Target, a phage tail terminator-like protein from Snodgrassella: MLFNHISNALEQRLAALPNAPPVYYDNQVPEIPPKGAFFIAKNLPKPTIIDTLDATEIYSGIFSINVYTPAGTGRAMAENYADALHGFFFNKRFNGLLTSTVSCSQGMTTATHYMVNVSIRYQTITE

Starting nanobody, numbered sequentially rather than by an antibody scheme: QVQLQESGGGLVQAGGSLRLSCAASGQTFDLDYMGWFRQAPGKEREFVALIILPFGFTYYADSVQGRFTISRDNAETTVYLQMNSLKPEDTAVYYCAASDPFGFFGYEDAQYWGQGTQVTVSS

All structures and effects on binding here are computed by a model, not measured.

## Design 1: Y59R and Y107R

The takeaway for Y59R with Y107R is that predicted binding deteriorates. In the starting binder, CDR2's Tyr59 rests on target Met108, while CDR3's Tyr107 lies against target Ser103 and Ser105 and hydrogen-bonds to the backbone of Cys104 and Ser105. The variant has no reliable pose. Flexible, charged arginines may be poor substitutes for rings on these uncharged surfaces.

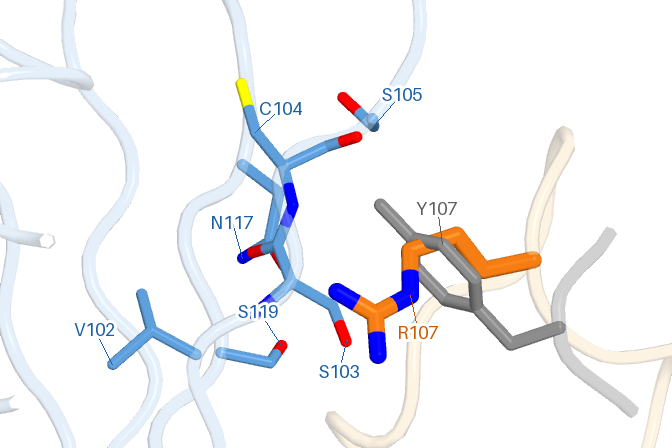
Y107R, laid onto the earlier pose near target Ser103, Cys104 and Ser105, with the old side chain gray, the new one orange and target residues blue. The close-ups each come from a single predicted structure, whose polar contacts are dashed; the text follows the consensus of the predictions, so the two can differ.

## Design 2: F57E and P101G

With F57E and P101G in place, the binder is predicted to hold the target more loosely. Its Phe57 in CDR2 normally sits among target Pro33, Tyr68, Thr110 and His113, and Pro101 in CDR3 touches target Asn117. No dependable pose emerges. Burying a carboxylate among those rings is a plausible cost, though the edits are not separated.

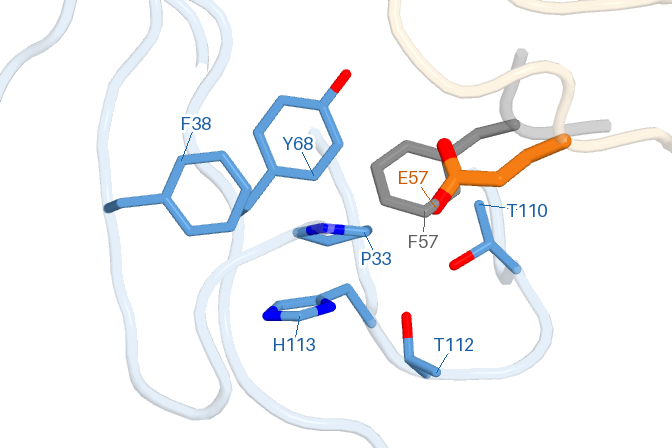
F57E beside target Pro33, Tyr68, Thr110 and His113.

## Design 3: T58H and F102E

For T58H with F102E, the computed verdict is detrimental. Binder Thr58 only grazes target Thr109 and Thr110, whereas Phe102 in CDR3 covers target Ile62, Ser119 and Arg121. Glutamate might in principle pair with that arginine, but the model cannot place the variant with confidence. Losing the ring's nonpolar surface may be responsible.

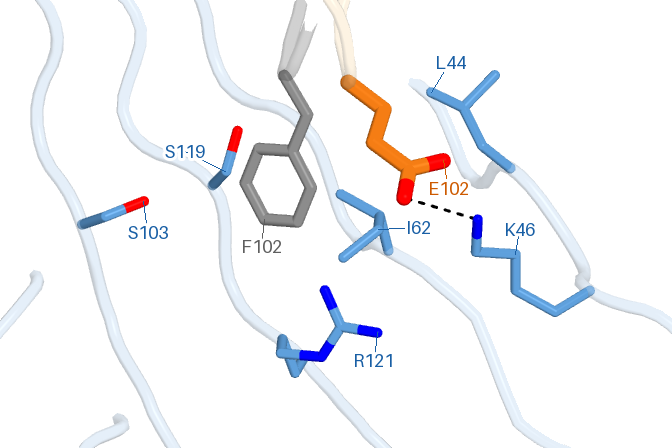
F102E near target Ile62, Ser119 and Arg121.

## Design 4: F55W

F55W alone weakens predicted binding. The binder's Phe55 in CDR2 fills a hydrophobic pocket made of target Val29, Pro30, Ile32, Pro33, Phe38 and Ile40. Tryptophan keeps the aromatic character and adds bulk, but its pose is too uncertain to show what goes amiss.

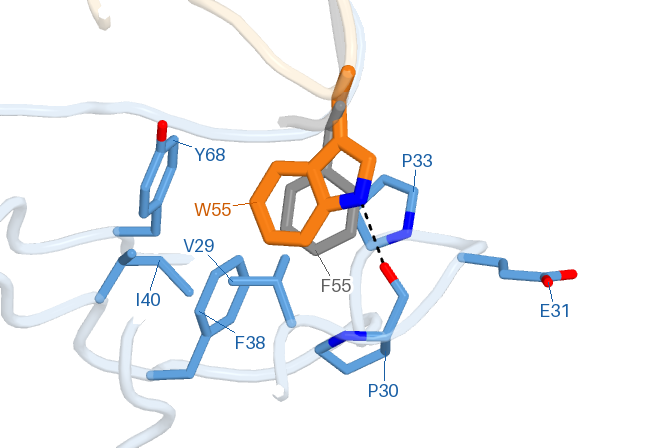
F55W among target Val29, Pro30, Pro33, Phe38 and Ile40.

## Design 5: F55W, Y59H and G103F

Given F55W, Y59H and G103F together, the binder is expected to bind about as well as before. Its Trp55 now settles into the pocket, reaches target Pro34 and hydrogen-bonds to the backbone of Pro30 and Glu31. Binder His59 trades packing on target Met108 for a hydrogen bond to the Thr109 backbone, and CDR3 position 103 makes no lasting contact either way.

Losses elsewhere may offset these gains, including the salt bridge from binder Glu108 to target Arg121 and the bond from binder Tyr107 to target Cys104. The starting sequence remains the current lead.

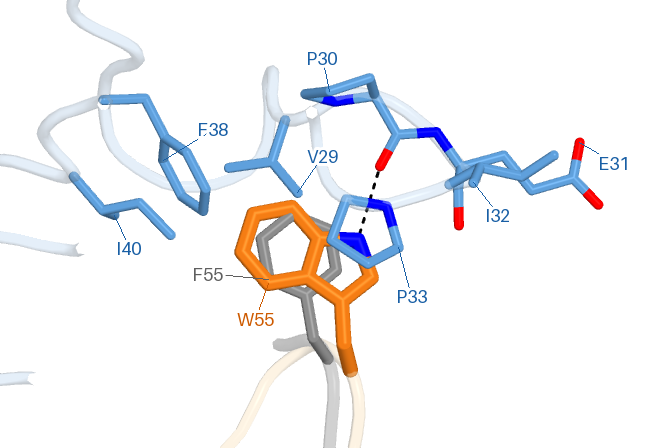
F55W with target Pro30, Glu31, Ile32 and Phe38.

## Design 6: F29Q, Y59F and Y107N

The model's verdict on F29Q, Y59F and Y107N is unfavorable, and the pose is unresolved. Binder Phe29 in CDR1 only brushes target Lys42, and Y59F keeps a ring that could lie on target Met108. Y107N seems the harsher interface change, since a short amide may not span target Ser103 to Ser105, but any of the edits could contribute.

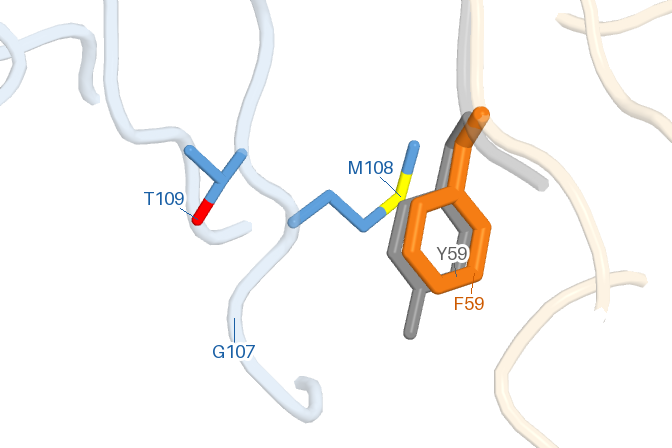
Y59F next to target Gly107, Met108 and Thr109.

## Design 7: Y33I and P101G

The takeaway for Y33I with P101G is poorer predicted binding. Isoleucine cannot make the hydrogen bond that CDR1's Tyr33 forms with target Asn66, and glycine removes the proline ring that touches target Asn117. Without a trustworthy pose, the loss cannot be assigned to either.

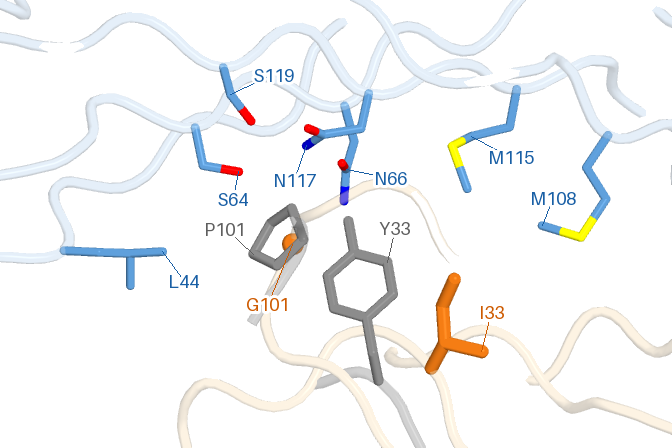
P101G and Y33I near target Asn66, Met115 and Asn117.

## Design 8: Y59H and G103F

With Y59H and G103F, the binder is predicted to bind more tightly, and this becomes the current lead. Its His59 keeps the packing on target Met108 and adds a hydrogen bond to the Thr109 backbone, while Phe103 just grazes target Lys46. Binder Ile52 leaves target Met108, and binder Tyr107 loses its bond to target Cys104.

A ring that both packs and hydrogen-bonds is a reasonable explanation, although neither edit is tested alone. Design 5 differs only by F55W, so tryptophan is a handicap in this background.

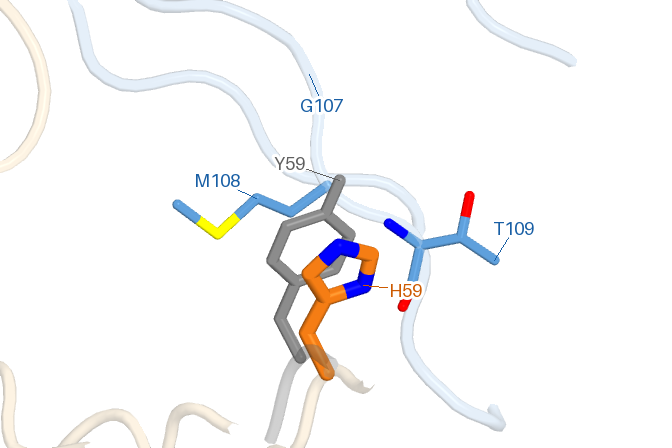
Y59H against target Met108 and Thr109.

## Design 9: Y33F, P54E and F105V

For Y33F, P54E and F105V, the computed verdict is strongly detrimental, with no reliable pose. The binder's Tyr33 loses the hydroxyl that can bond to target Asn66. Glutamate brings a charge to where CDR2's Pro54 meets target Val29 and Ile40, and valine shrinks CDR3's Phe105, which covers target Ser105, Met108 and Met115. Each is a plausible cost.

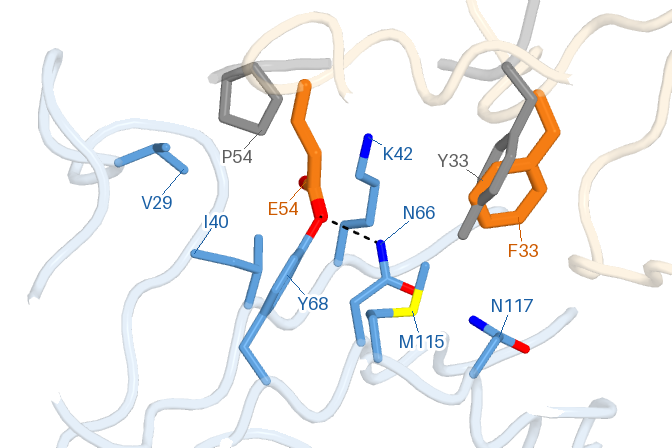
P54E and Y33F near target Val29, Ile40 and Asn66.

## Design 10: L53V, F55L and F57Q

Predicted binding falls sharply under L53V, F55L and F57Q. Binder Leu53 has only a glancing contact with target Tyr68, but Phe55 and Phe57 flank target Pro33 and fill the surrounding hydrophobic surface. The variant has no convincing pose, probably because leucine and glutamine cannot replace both broad rings.

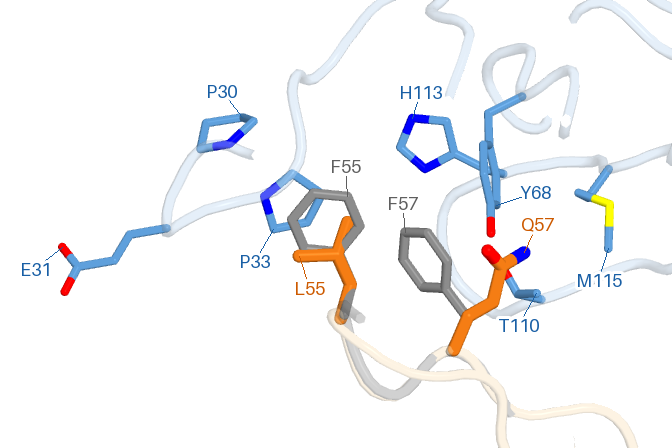
F55L and F57Q, laid onto the earlier pose near target Pro30, Pro33, Tyr68 and His113.

## Design 11: P101G

With P101G alone, the binder is expected to grip the target more tightly, and the edit joins the current lead. Its Pro101 rests on target Leu44 in the previous lead, and glycine scarcely touches that residue. Nearby, the backbone of binder Asp100 gains a hydrogen bond to target Lys42, and binder Phe102 moves from target Ile62 and Arg121 to Ser105. Binder Ile52 regains target Met108, while binder Asp30 loses its salt bridge to target Lys42.

Glycine may let CDR3 settle more comfortably. This suggests that the partner edits drive the losses in designs 2 and 7, though their background differs.

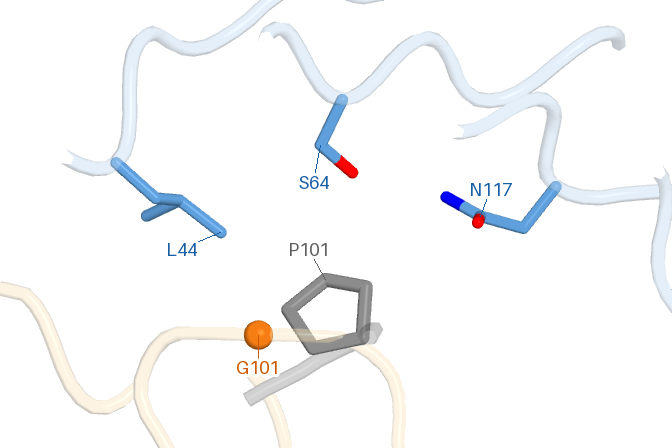
P101G near target Leu44, Ser64 and Asn117.

## Design 12: D100Y, F102H and Y107S

The verdict on D100Y, F102H and Y107S is a large predicted loss, with the pose undetermined. Binder Asp100 bonds to target Lys42 through its backbone, and Tyr107 has no persistent contact in the current lead. Binder Phe102, however, lies across target Ser105, Met115 and Asn117, where a smaller, more polar histidine may pack less well. The edits could also reshape CDR3.

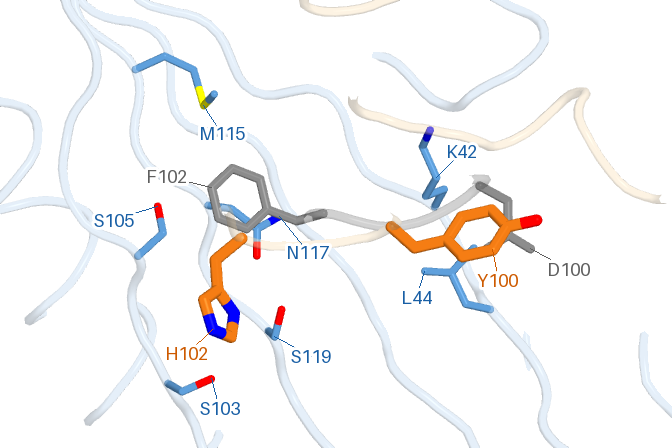
F102H and D100Y near target Lys42, Ser105, Met115 and Asn117.

## Design 13: P54I and D100P

The takeaway for P54I with D100P is that predicted binding holds about steady, so neither edit is kept. Binder Ile54 touches target Val29 as proline does. Binder Pro100 retains the backbone bond to target Lys42 and adds packing on Leu44, so that bond does not need aspartate.

The pose shifts. Binder Asp32 gives up its salt bridge with target Lys42 and replaces binder Tyr33 as the hydrogen-bond partner of target Asn66. Gains and losses appear to cancel.

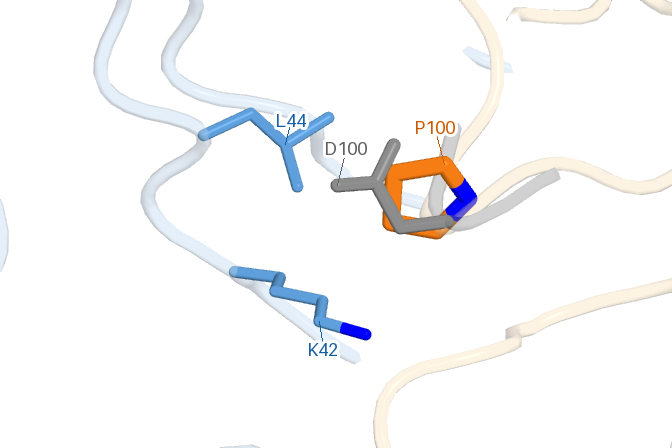
D100P beside target Lys42 and Leu44.

## Design 14: F55W, D100P and F103G

Once F55W, D100P and F103G are made, the binder is predicted to bind more tightly, and all three enter the current lead. Its Trp55 extends the pocket contacts to target Val29 and Pro34 and hydrogen-bonds to the backbone of Pro30 and Glu31. Binder Pro100 keeps the bond to target Lys42, and the restored Gly103 skims target Ser119.

The pose shifts here too, with binder Asp32 and Phe102 meeting target Asn66 and binder Ile52 reaching target Met115. Given designs 4 and 5, tryptophan may pay off only with a suitable CDR3, but its share is not isolated.

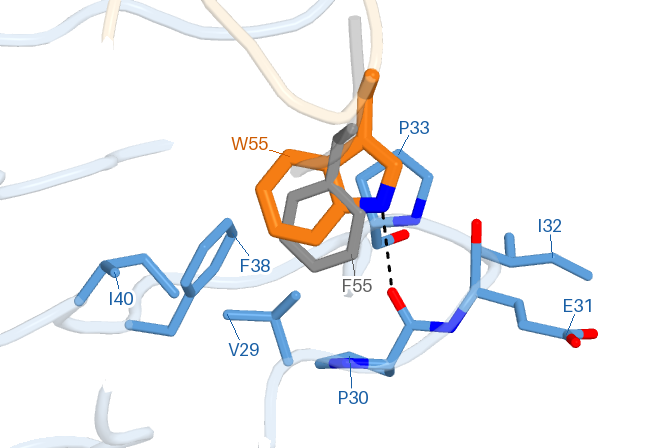
F55W with target Val29, Pro30, Glu31 and Phe38.

## Design 15: L50E, F57L and Y107L

For L50E, F57L and Y107L, the computed verdict is heavily detrimental, and no credible pose is found. Binder Leu50 in CDR2 and Tyr107 both touch target Met108, an unpromising neighbor for glutamate. Leucine at binder position 57 stays hydrophobic but lacks the flat face that phenylalanine offers target Pro33, Tyr68 and His113. Packing probably suffers at several points.

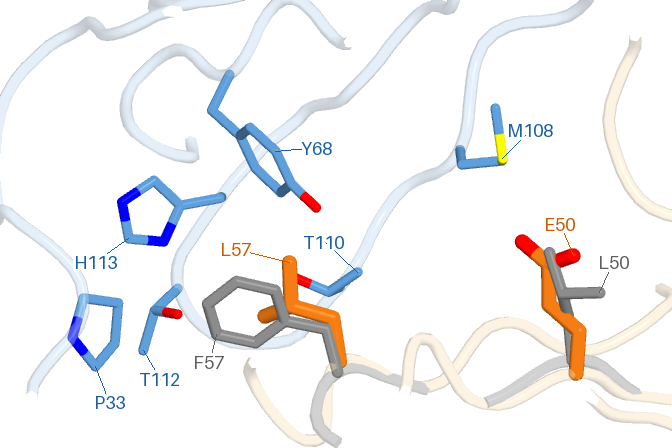
F57L and L50E, laid onto the earlier pose near target Pro33, Tyr68, Met108 and His113.

## Design 16: H59Y, G103F and F104Q

Predicted binding improves with H59Y, G103F and F104Q, which make the new current lead. The binder's restored Tyr59 gives up histidine's backbone bond but spreads over target Met108, Thr109 and Thr110. Its Phe103 has no lasting contact. In CDR3, Phe104 leaves a broad patch that includes target Ile62, Ser119 and Arg121, and its replacement, Gln104, lies against target Gln106 and hydrogen-bonds to its backbone.

In the shifted pose, binder Tyr33 recovers target Asn66, although binder Asp32 comes close to the like-charged target Asp26. The gain may reflect this overall rearrangement more than any single edit.

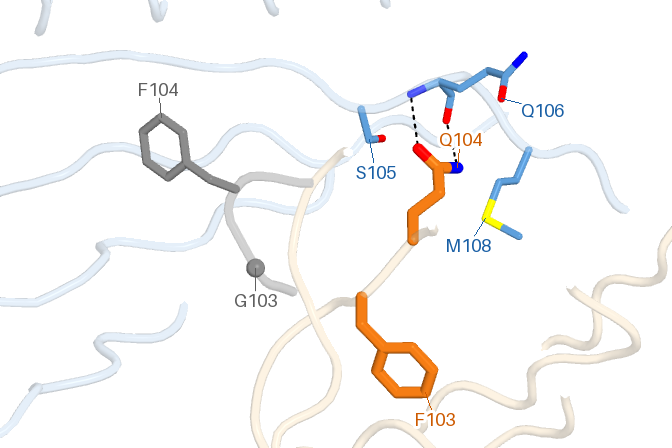
F104Q and G103F near target Ser105, Gln106 and Met108, with the old binder laid onto the new pose.

## Design 17: W55F and Q104Y

With W55F and Q104Y, the binder is predicted to bind far more loosely, and the current lead stands. Its Phe55 still occupies the pocket but loses target Pro34 and the backbone bonds to Pro30 and Glu31. Binder Tyr104 still touches target Gln106 but no longer bonds to its backbone. These lost hydrogen bonds are the likeliest cause, though the two sites cannot be weighed separately.

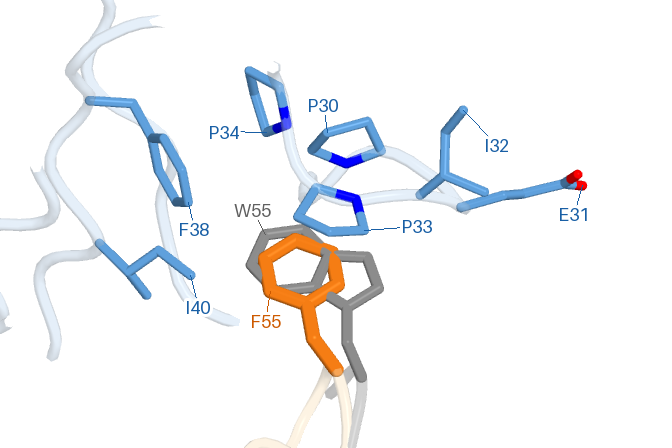
W55F among target Pro30, Glu31, Pro34 and Phe38.

## What this target wants

Design 16 is the best overall, with a confidently modelled interface and far better predicted binding than the start. It carries F55W, D100P, P101G, G103F and F104Q.

Final sequence: QVQLQESGGGLVQAGGSLRLSCAASGQTFDLDYMGWFRQAPGKEREFVALIILPWGFTYYADSVQGRFTISRDNAETTVYLQMNSLKPEDTAVYYCAASPGFFQFGYEDAQYWGQGTQVTVSS

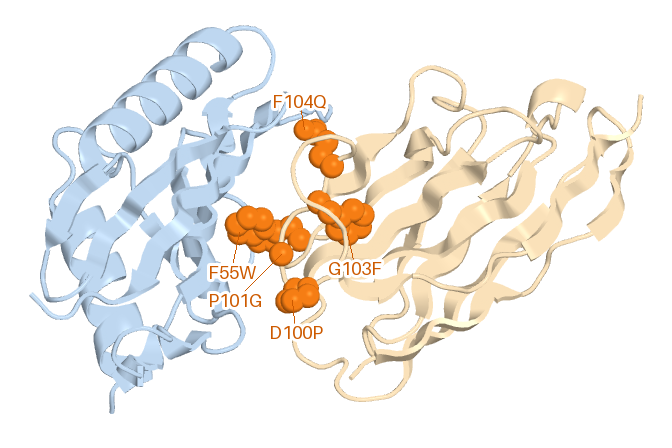
The whole final complex, with the target pale blue, the binder pale orange and side chains that differ from the start as orange spheres.

The predictions favor an aromatic pair in CDR2: binder position 55 in the pocket between target Pro30 and Ile40, and Phe57 against target Pro33, Tyr68 and His113. Tryptophan at 55 adds backbone hydrogen bonds but features in improvements only alongside a remodelled CDR3. Binder Leu50 and tyrosine or histidine at 59 cover target Met108. In CDR1, Tyr33 bonds to target Asn66 and Asp32 pairs with target Lys42.

In the binder's CDR3, the predictions favor Gly101, the only edit that helps on its own, and Phe102 over target Met108, Met115 and Asn117. The best design also uses the Pro100 backbone to bond to target Lys42, Gln104 to bond to target Gln106, and Glu108 to pair with target Arg121. Its Tyr107 packs along target Ser103 to Ser105 and hydrogen-bonds to target Ser103, Asn117 and Ser119.

The predictions disfavor charges at binder positions 50, 54, 57 and 102, and replacing the rings at 55, 57, 102, 105 or 107 with smaller or nonaromatic side chains. Those warnings come from combined edits, so they are firmer as a pattern than for any one position.